# Side-chain swaps in a nanobody against a YchJ-like domain

The target is a bacterial YchJ-like middle NTF2-like domain-containing protein.

Target sequence, which may be one domain of the protein: MRSRFSGYALGLADYIIKTSHPKNACFQKDLKTLKEEVLRFCKETSFENLEILDFIEEKNKAFVTFIAYLKTDKKDITFTEISHFEKQNGKWLYIDGQLFEGIRKDL

Starting nanobody, numbered sequentially along the chain: QVQLQESGGGLVQPGGSLRLSCAASGDISNFIREGWYRQSPGKQRELVATINVFGGGNHVYSVKGRFTISRENAKNAWYLQMNSLKPEDTGVYYCHALDYKARHSWGQGTQVTVSS

Co-folded model of the target and the binder:
């Protein structure tokens, strides 16, 4: 998760796409459109901090609970997520997650 | 500001399916996140599913494996496919979007009733 957060902060759209599982809902569109959306997000948002709250690994599956401290147009859009990752060919790929608005340390 | 309009709600028997649609009046490429919330009688509005540009998009929480969110950029629309419906899924469903100005847009809501 930390490497993907750095990828967003540095605008590394190809890395974000490479580390996403094909079953992710965003991957129901062509790659050019997906790259453009990721690049805009990286440019238009401020990546303030990442706080990892929990990590659970079960064989080839992992669940990461984190707070993403983000701003757009200088306004707060912070969210909390329980992300689901699967290991394929020695790489962890982001599948999907459960999103909660704002800061949720009570998960 | 973009206007959002829900459709596809109604009355359905337990175990049935419904597909909700949200149509946006503008280009949804301006959204960071699209989603669906629901509100049951006497309860607070809760997030049901979302697609978030951060993390490569996603559906989320409370309806594991039964609801699927999808998006059609060409139609400026997103959808909630609801399967294996239960009486506890009854409520008003609202589509929602967050844009790059941190503005939240809401639909007016569509009623979903699951009753035998």
């Amino acid at each position: 998760m930390r490497s993907r957060f750095s990828g967003y902060a540095l605008g590394l759209a190809d890395y974000i796409i490479k580390t996403s599982h094909p079953k992710n809902a965003c991957f129901q569109k062509d790659l050019k459109t997906l790259k453009e959306e990721v690049l805009r997000f990286c440019k238009e948002t401020s990546f303030e901090n990442l706080e990892i709250l929990d990590f659970i690994e079960e064989k080839n599956k992992a669940f990461v609970t984190f707070i993403a401290y983000l701003k757009t147009d200088k306004k707060d859009i912070t969210f909390t997520e329980i992300s689901h990752f699967e290991k394929q060919n020695g790489k962890w790929l982001y599948i999907d997650g459960q999103l909660f608005e704002g800061i949720r340390k009570d998960l | 500001q973009v206007q959002l309009q829900e459709s596809g709600g109604g009355l359905v028997q337990p175990g049935g399916s419904l597909r909700l649609s949200c149509a946006a009046s503008g280009d949804i490429s301006n959204f960071i996140r699209e989603g669906w919330y629901r509100q049951s009688p006497g309860k607070q509005r809760e997030l049901v599913a979302t697609i978030n540009v951060f993390g490569g998009g996603n559906h989320v929480y409370s309806v594991k494996g039964r609801f699927t969110i999808s998006r059609e950029n060409a139609k400026n629309a997103w959808y909630l496919q609801m399967n294996s419906l239960k009486p506890e899924d009854t409520g008003v469903y609202y589509c929602h979007a967050l844009d790059y100005k941190a503005r939240h847009s809401w639909g007016q809501g569509t009623q979903v009733t699951v009753s035998s």

All structures and effects on binding described here were computed by a structure prediction model, and none was measured in a laboratory.

Variant 1. The swap S29R, in the binder's CDR1, came out ahead of the starting design in the prediction. Ser29 had made a backbone hydrogen bond to Arg40 on a target helix, and Arg29 made the same bond. The longer, positively charged side chain found no new partner, so the contacts did not explain the gain. The variant became the parent sequence, the design on which subsequent swaps were made and against which they were judged.

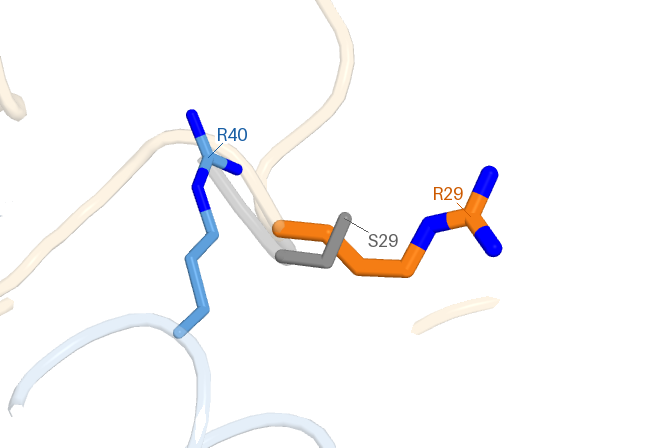
S29R beside target Arg40, with the old side chain in gray, the new one in orange and target residues in blue. Dashes in these pictures mark polar contacts in a single prediction; the text goes by what most predictions agree on, which may be fewer bonds.

Variant 2. With A102Q in CDR3, the design ranked far lower than the parent sequence. The binder's Ala102 had rested against Lys75 in a target loop, whereas the glutamine variant could not be placed on the target with confidence. A longer polar side chain may have been hard to accommodate where a methyl group had fitted. Ala102 stayed.

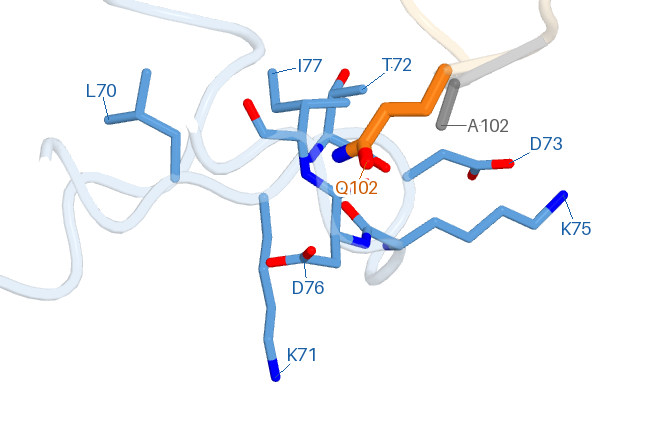
A102Q laid onto the earlier design's pose, near target Thr72, Asp73, Lys75 and Ile77.

Variant 3. A102Y, at the same position, fell far behind in the prediction. An aromatic ring can lie along the hydrocarbon part of a lysine, but no reliable binding geometry emerged to replace alanine's contact with target Lys75. Glutamine and tyrosine differ in chemistry and are both larger than alanine, which suggested a shortage of room. The swap was dropped.

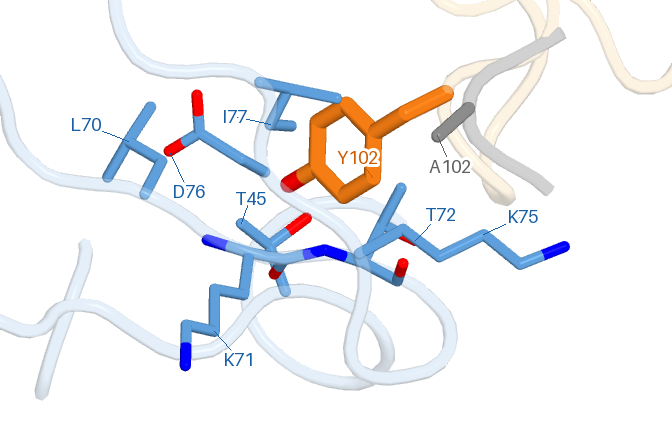
A102Y laid onto the earlier design's pose, near target Leu70, Thr72, Lys75 and Ile77.

Variant 4. The CDR2 swap G56N ranked much lower. In the parent sequence, the backbone of binder Gly56 formed a hydrogen bond to target Asn24; with asparagine, the arrangement of the complex was uncertain. Glycine permits backbone angles and close approaches that other residues find costly, and the loop may have relied on that freedom. Gly56 was retained.

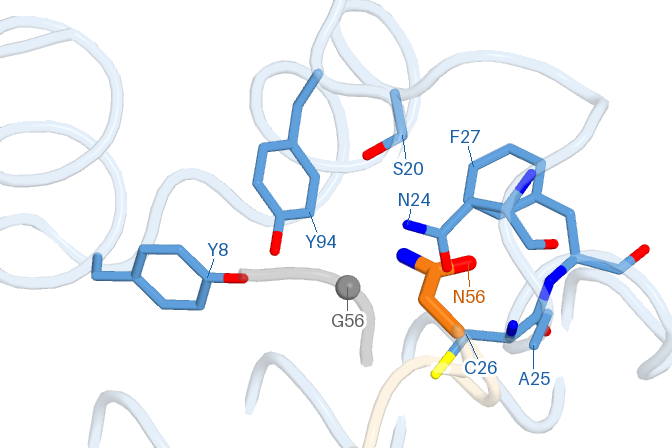
G56N laid onto the earlier design's pose, near target Tyr8, Asn24, Cys26 and Tyr94.

Variant 5. Next door in CDR2, G55T ranked higher than the parent sequence. Binder Gly55 had offered a backbone hydrogen bond to target Tyr8, while Thr55 instead packed against His21 in a target loop. A small side chain may have helped by filling space at this edge of the interface or by limiting the flexibility of CDR2. The swap was carried forward, so the parent sequence now held Arg29 and Thr55.

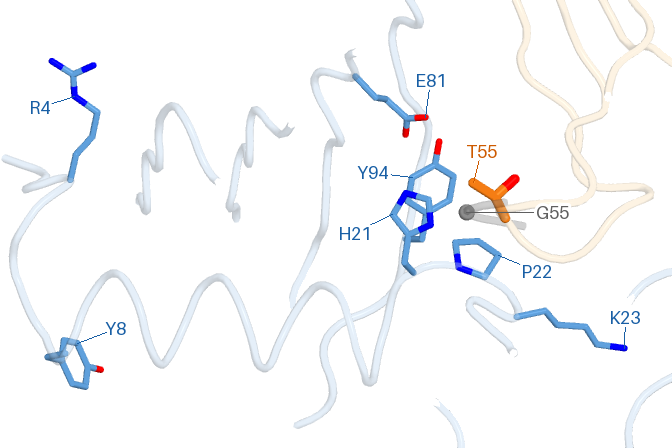
G55T with target Tyr8, His21, Pro22 and Tyr94 among the surrounding residues.

Variant 6. T55S came out about level with the parent sequence in the prediction. Serine keeps threonine's hydroxyl but lacks its methyl group, and it lay against target Tyr94 in place of His21. Neither the methyl nor the His21 contact therefore seemed essential, and either small hydroxyl-bearing residue appeared to suit the site. Thr55 remained.

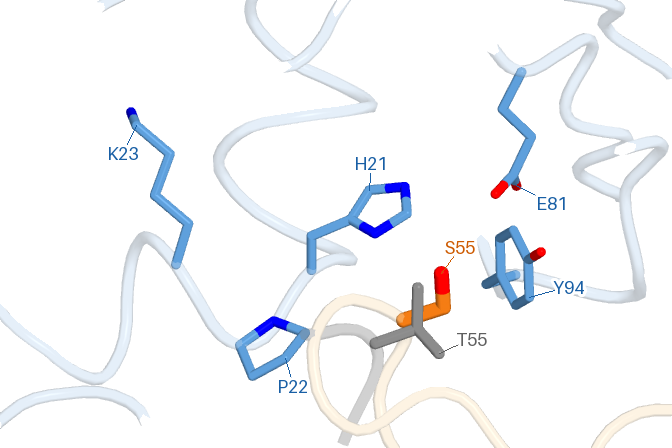
T55S near target His21, Pro22, Glu81 and Tyr94.

Variant 7. The prediction put Y100R, in CDR3, far behind. Binder Tyr100 had packed against target Arg40, Phe41, Glu44 and Thr45 at the end of a helix, with a hydrogen bond to the Phe41 backbone and another from its own backbone to Thr72. Arg100 kept the Thr72 bond and formed a salt bridge with Glu44, but it lost the Phe41 and Thr45 contacts and lay against the like-charged Arg40. Elsewhere, binder Ile32 parted from target Thr72, binder Phe54 left Ala68, and binder Thr55 traded His21 for Pro22. The salt bridge apparently could not make up for the ring's fit, and the swap was discarded.

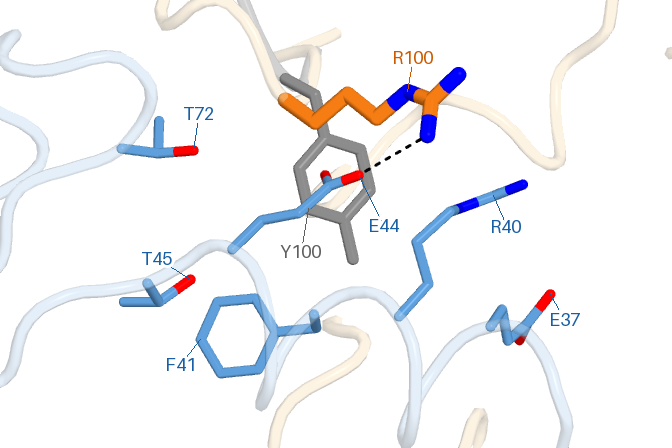
Y100R among target Arg40, Phe41, Glu44, Thr45 and Thr72.

Variant 8. Y100W also ranked far lower than the parent sequence. Tryptophan preserved the packing on target Arg40 and Glu44 and the backbone bond to Thr72. It gave up the packing on Phe41 and Thr45 and the hydrogen bond to the Phe41 backbone, and binder Ile32 again lost touch with Thr72. Being aromatic was not enough, probably because the site suited the particular shape and hydroxyl of tyrosine, which was kept.

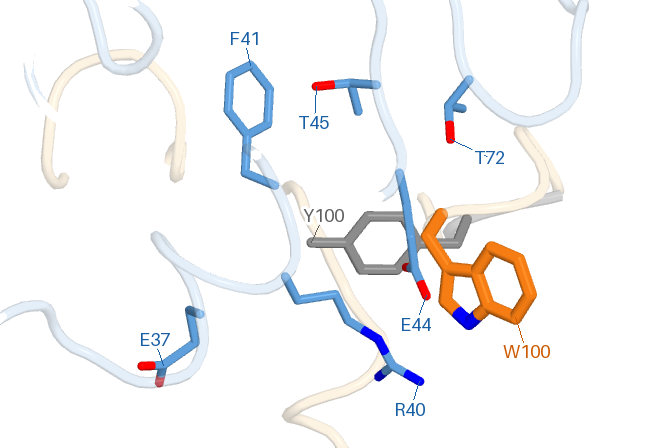
Y100W among target Arg40, Phe41, Glu44, Thr45 and Thr72.

Variant 9. Back in CDR2, G56W came out behind in the prediction. Binder Gly56 only grazed target Pro22 in the current parent sequence, whereas Trp56 packed against Cys26, Leu34 and Val38 and made a backbone hydrogen bond to Asn24. The nanobody shifted on the target, and its Tyr37, Asn52 and Val53 picked up contacts with target Glu101, Leu99 and Tyr8, respectively. Meanwhile binder Thr55 left His21 and binder Tyr100 left Thr45. The new hydrophobic contacts may have come at the price of a poorer overall fit, and the swap was not adopted.

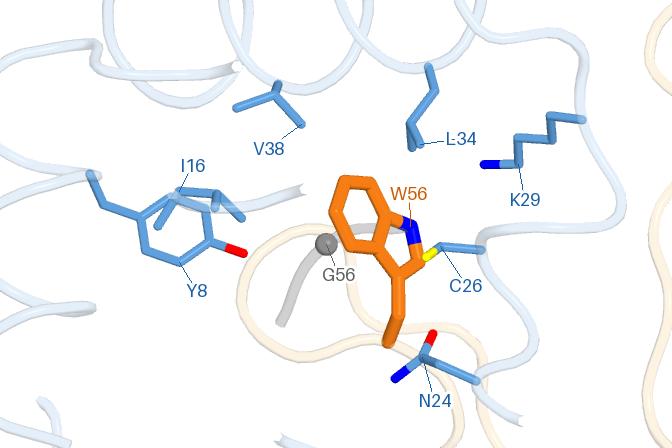
G56W near target Asn24, Cys26, Leu34 and Val38, with the old binder laid onto the new pose.

Variant 10. Y100V left the design ranking far lower. The short, branched valine still touched target Phe41 and kept the backbone bond to Thr72, but it lost the packing on Arg40, Glu44 and Thr45. Binder Asn52 gained contact with target Leu99, while binder Ile32 and Thr55 lost Thr72 and His21. Arginine, tryptophan and valine had all forfeited the Thr45 contact and the hydrogen bond to the Phe41 backbone, pointing to these as likely parts of tyrosine's advantage. Tyr100 stayed.

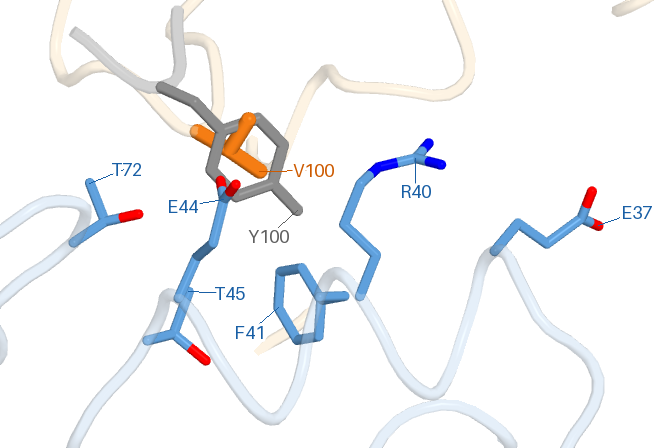
Y100V with target Arg40, Phe41, Glu44, Thr45 and Thr72.

Variant 11. In CDR1, R33K came out far behind in the prediction. Binder Arg33 had lain against Leu99 and formed a salt bridge with Glu101, both on a target strand. Lysine retained the positive charge and the Leu99 packing, yet the salt bridge disappeared, as did the contact between binder Thr55 and target His21. Arginine's longer reach and broad guanidinium group were probably needed to engage the glutamate. The parent sequence was unchanged.

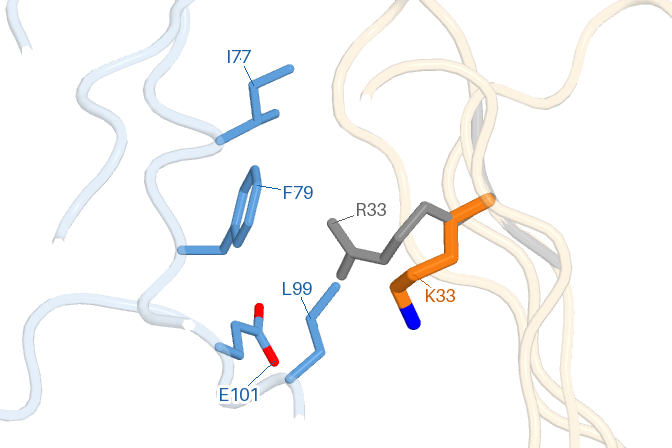
R33K near target Ile77, Phe79, Leu99 and Glu101.

Variant 12. The CDR1 swap I32V ranked about the same as the parent sequence. Binder Ile32 had touched target Phe41 and Thr72, and valine, shorter by one carbon, touched only Phe41. The Thr72 contact thus appeared dispensable, which suggested that its loss was not the main problem with the swaps at binder position 100. Ile32 was left in place.

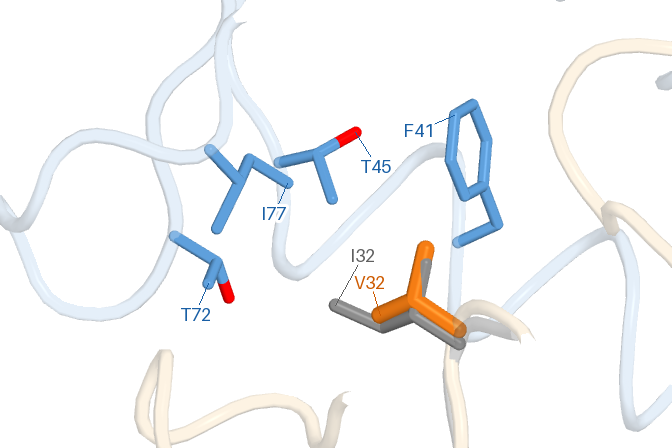
I32V near target Phe41, Thr45, Thr72 and Ile77.

Variant 13. R33L ranked much lower. Leucine maintained the packing on target Leu99 but had no charge to pair with Glu101. Binder Thr55 lost His21, while the framework residues Lys64 and Asn73 gained hydrogen bonds to target His84 and Glu37. Both lysine and leucine had kept the hydrophobic contact and lost the salt bridge, making that bridge the likeliest source of arginine's advantage. Arg33 was retained.

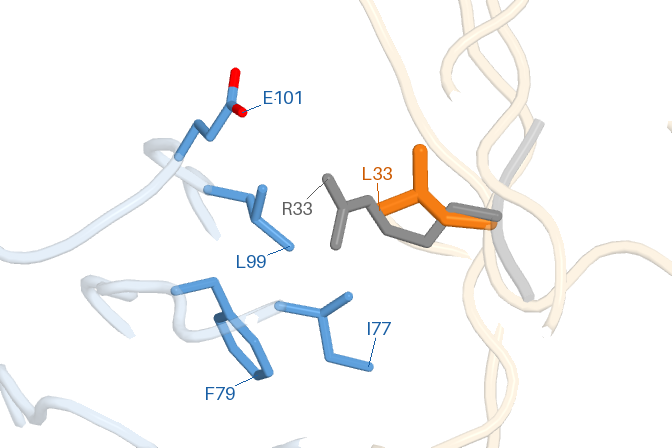
R33L near target Ile77, Phe79, Leu99 and Glu101.

Variant 14. N30D, in CDR1, came out neither ahead nor behind in the prediction. The hydrogen bond from binder Asn30 to target Arg40 became a salt bridge with Asp30. Charged groups pay a larger penalty for shedding water, which may have offset the added attraction. The parent sequence kept Asn30.

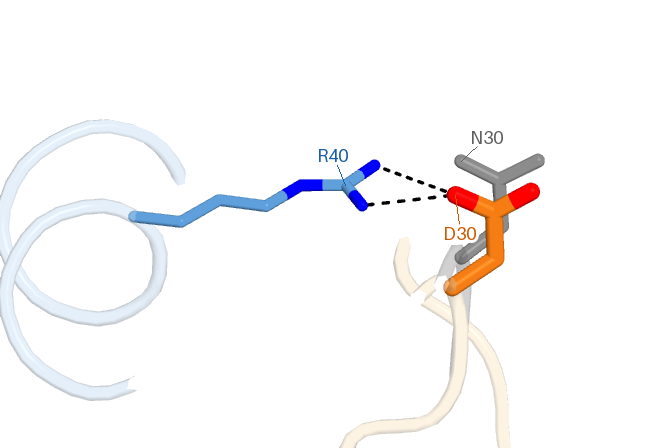
N30D beside target Arg40.

Variant 15. The CDR3 swap D99Y fell far behind in the prediction. Binder Asp99 had only brushed target Thr72, yet the tyrosine variant yielded no dependable placement on the target. So slight a contact did not explain the result. The aspartate may have helped shape the loop that presents the binder's Leu98 and Tyr100, and it was kept.

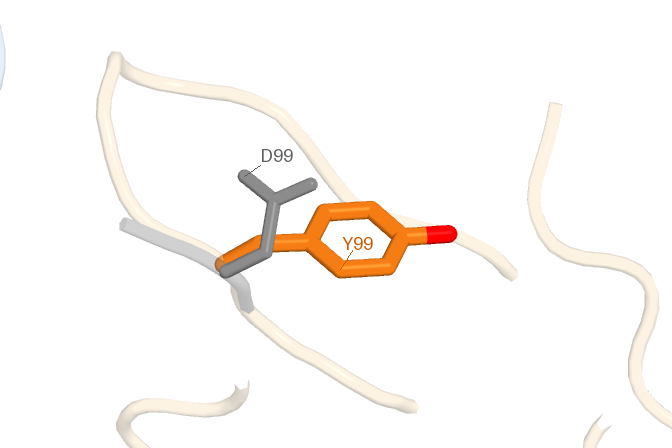
D99Y laid onto the earlier design's pose, with no target residue close enough to be drawn.

Variant 16. With G56Y in CDR2, the design ranked lower than the parent sequence. Where glycine had scarcely met target Pro22, tyrosine packed against Cys26 and Leu34 and hydrogen-bonded to Glu37. The nanobody shifted: its Phe54 gained target Tyr8 but lost Ala68 and Leu70, its Thr55 left His21, and its Arg71 came near the like-charged target Lys29. Asparagine had fared worse than either aromatic residue, so bulk alone could not account for the results at this position. A need for glycine's backbone freedom would fit all three, and Gly56 stayed.

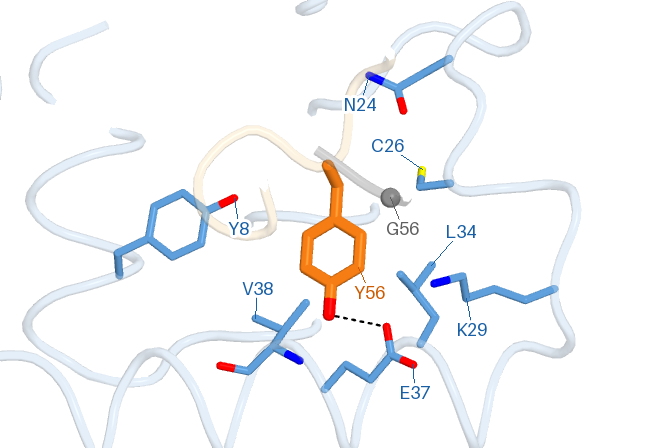
G56Y near target Cys26, Lys29, Leu34 and Glu37.

Variant 17. G57K, also in CDR2, came out behind in the prediction. Neither glycine nor lysine made a consistent contact with the target. However, binder Phe54 moved off target Ala68, Leu70 and Phe79 and onto Pro22 and Val38, while binder Tyr37 gained a hydrogen bond to Glu101. The swap may have acted indirectly, reshaping the loop and unseating Phe54 from its hydrophobic pocket. It was not carried forward.

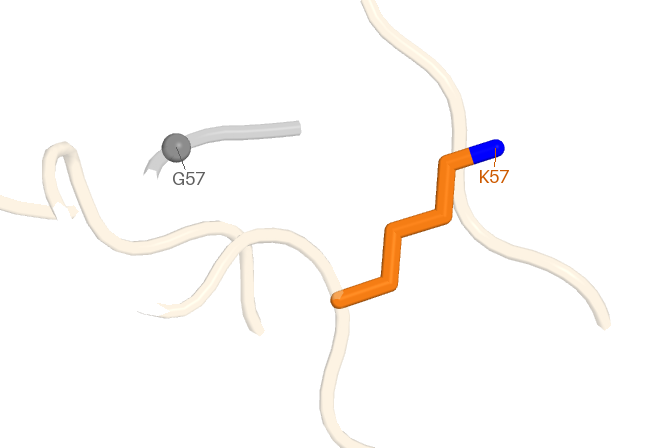
G57K with the old binder laid onto the new pose and no target residue close enough to be drawn.

The best design overall was variant 5, which combined S29R and G55T. It ranked far higher than the starting design, and its interface was predicted with moderate confidence.

Final sequence: QVQLQESGGGLVQPGGSLRLSCAASGDIRNFIREGWYRQSPGKQRELVATINVFTGGNHVYSVKGRFTISRENAKNAWYLQMNSLKPEDTGVYYCHALDYKARHSWGQGTQVTVSS

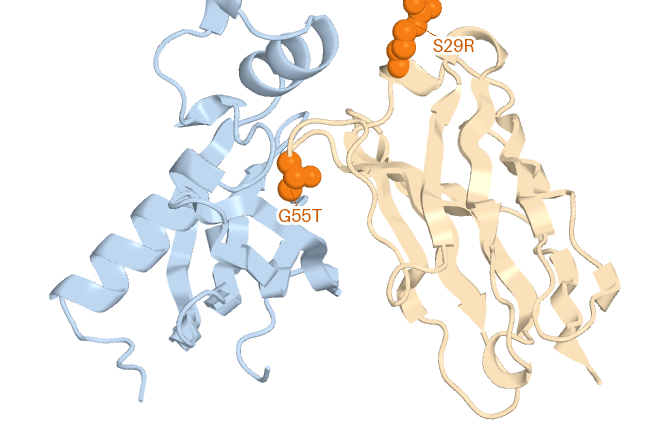
The whole final complex, with the target in pale blue, the binder in pale orange and the side chains that differ from the start as orange spheres.

Against this target, the predictions favored tyrosine at binder position 100, fitted against the target from Arg40 to Thr45 and hydrogen-bonded to the Phe41 backbone. They also favored arginine at binder position 33, lying across target Leu99 to pair with Glu101. Binder Phe54 filled a hydrophobic pocket of target Phe41, Phe47, Phe66, Ala68, Leu70 and Phe79; it looked central, although it was never swapped.

Around these anchors, the predictions preferred threonine or serine at binder position 55 and, for reasons the contacts left unclear, arginine at 29. They accepted isoleucine or valine at 32 against target Phe41, and asparagine or aspartate at 30 opposite target Arg40. They argued against enlarging binder Ala102 or replacing its Gly56, Gly57 or Asp99, and against gaining new contacts at the expense of the existing fit around Tyr100, Arg33 and Phe54.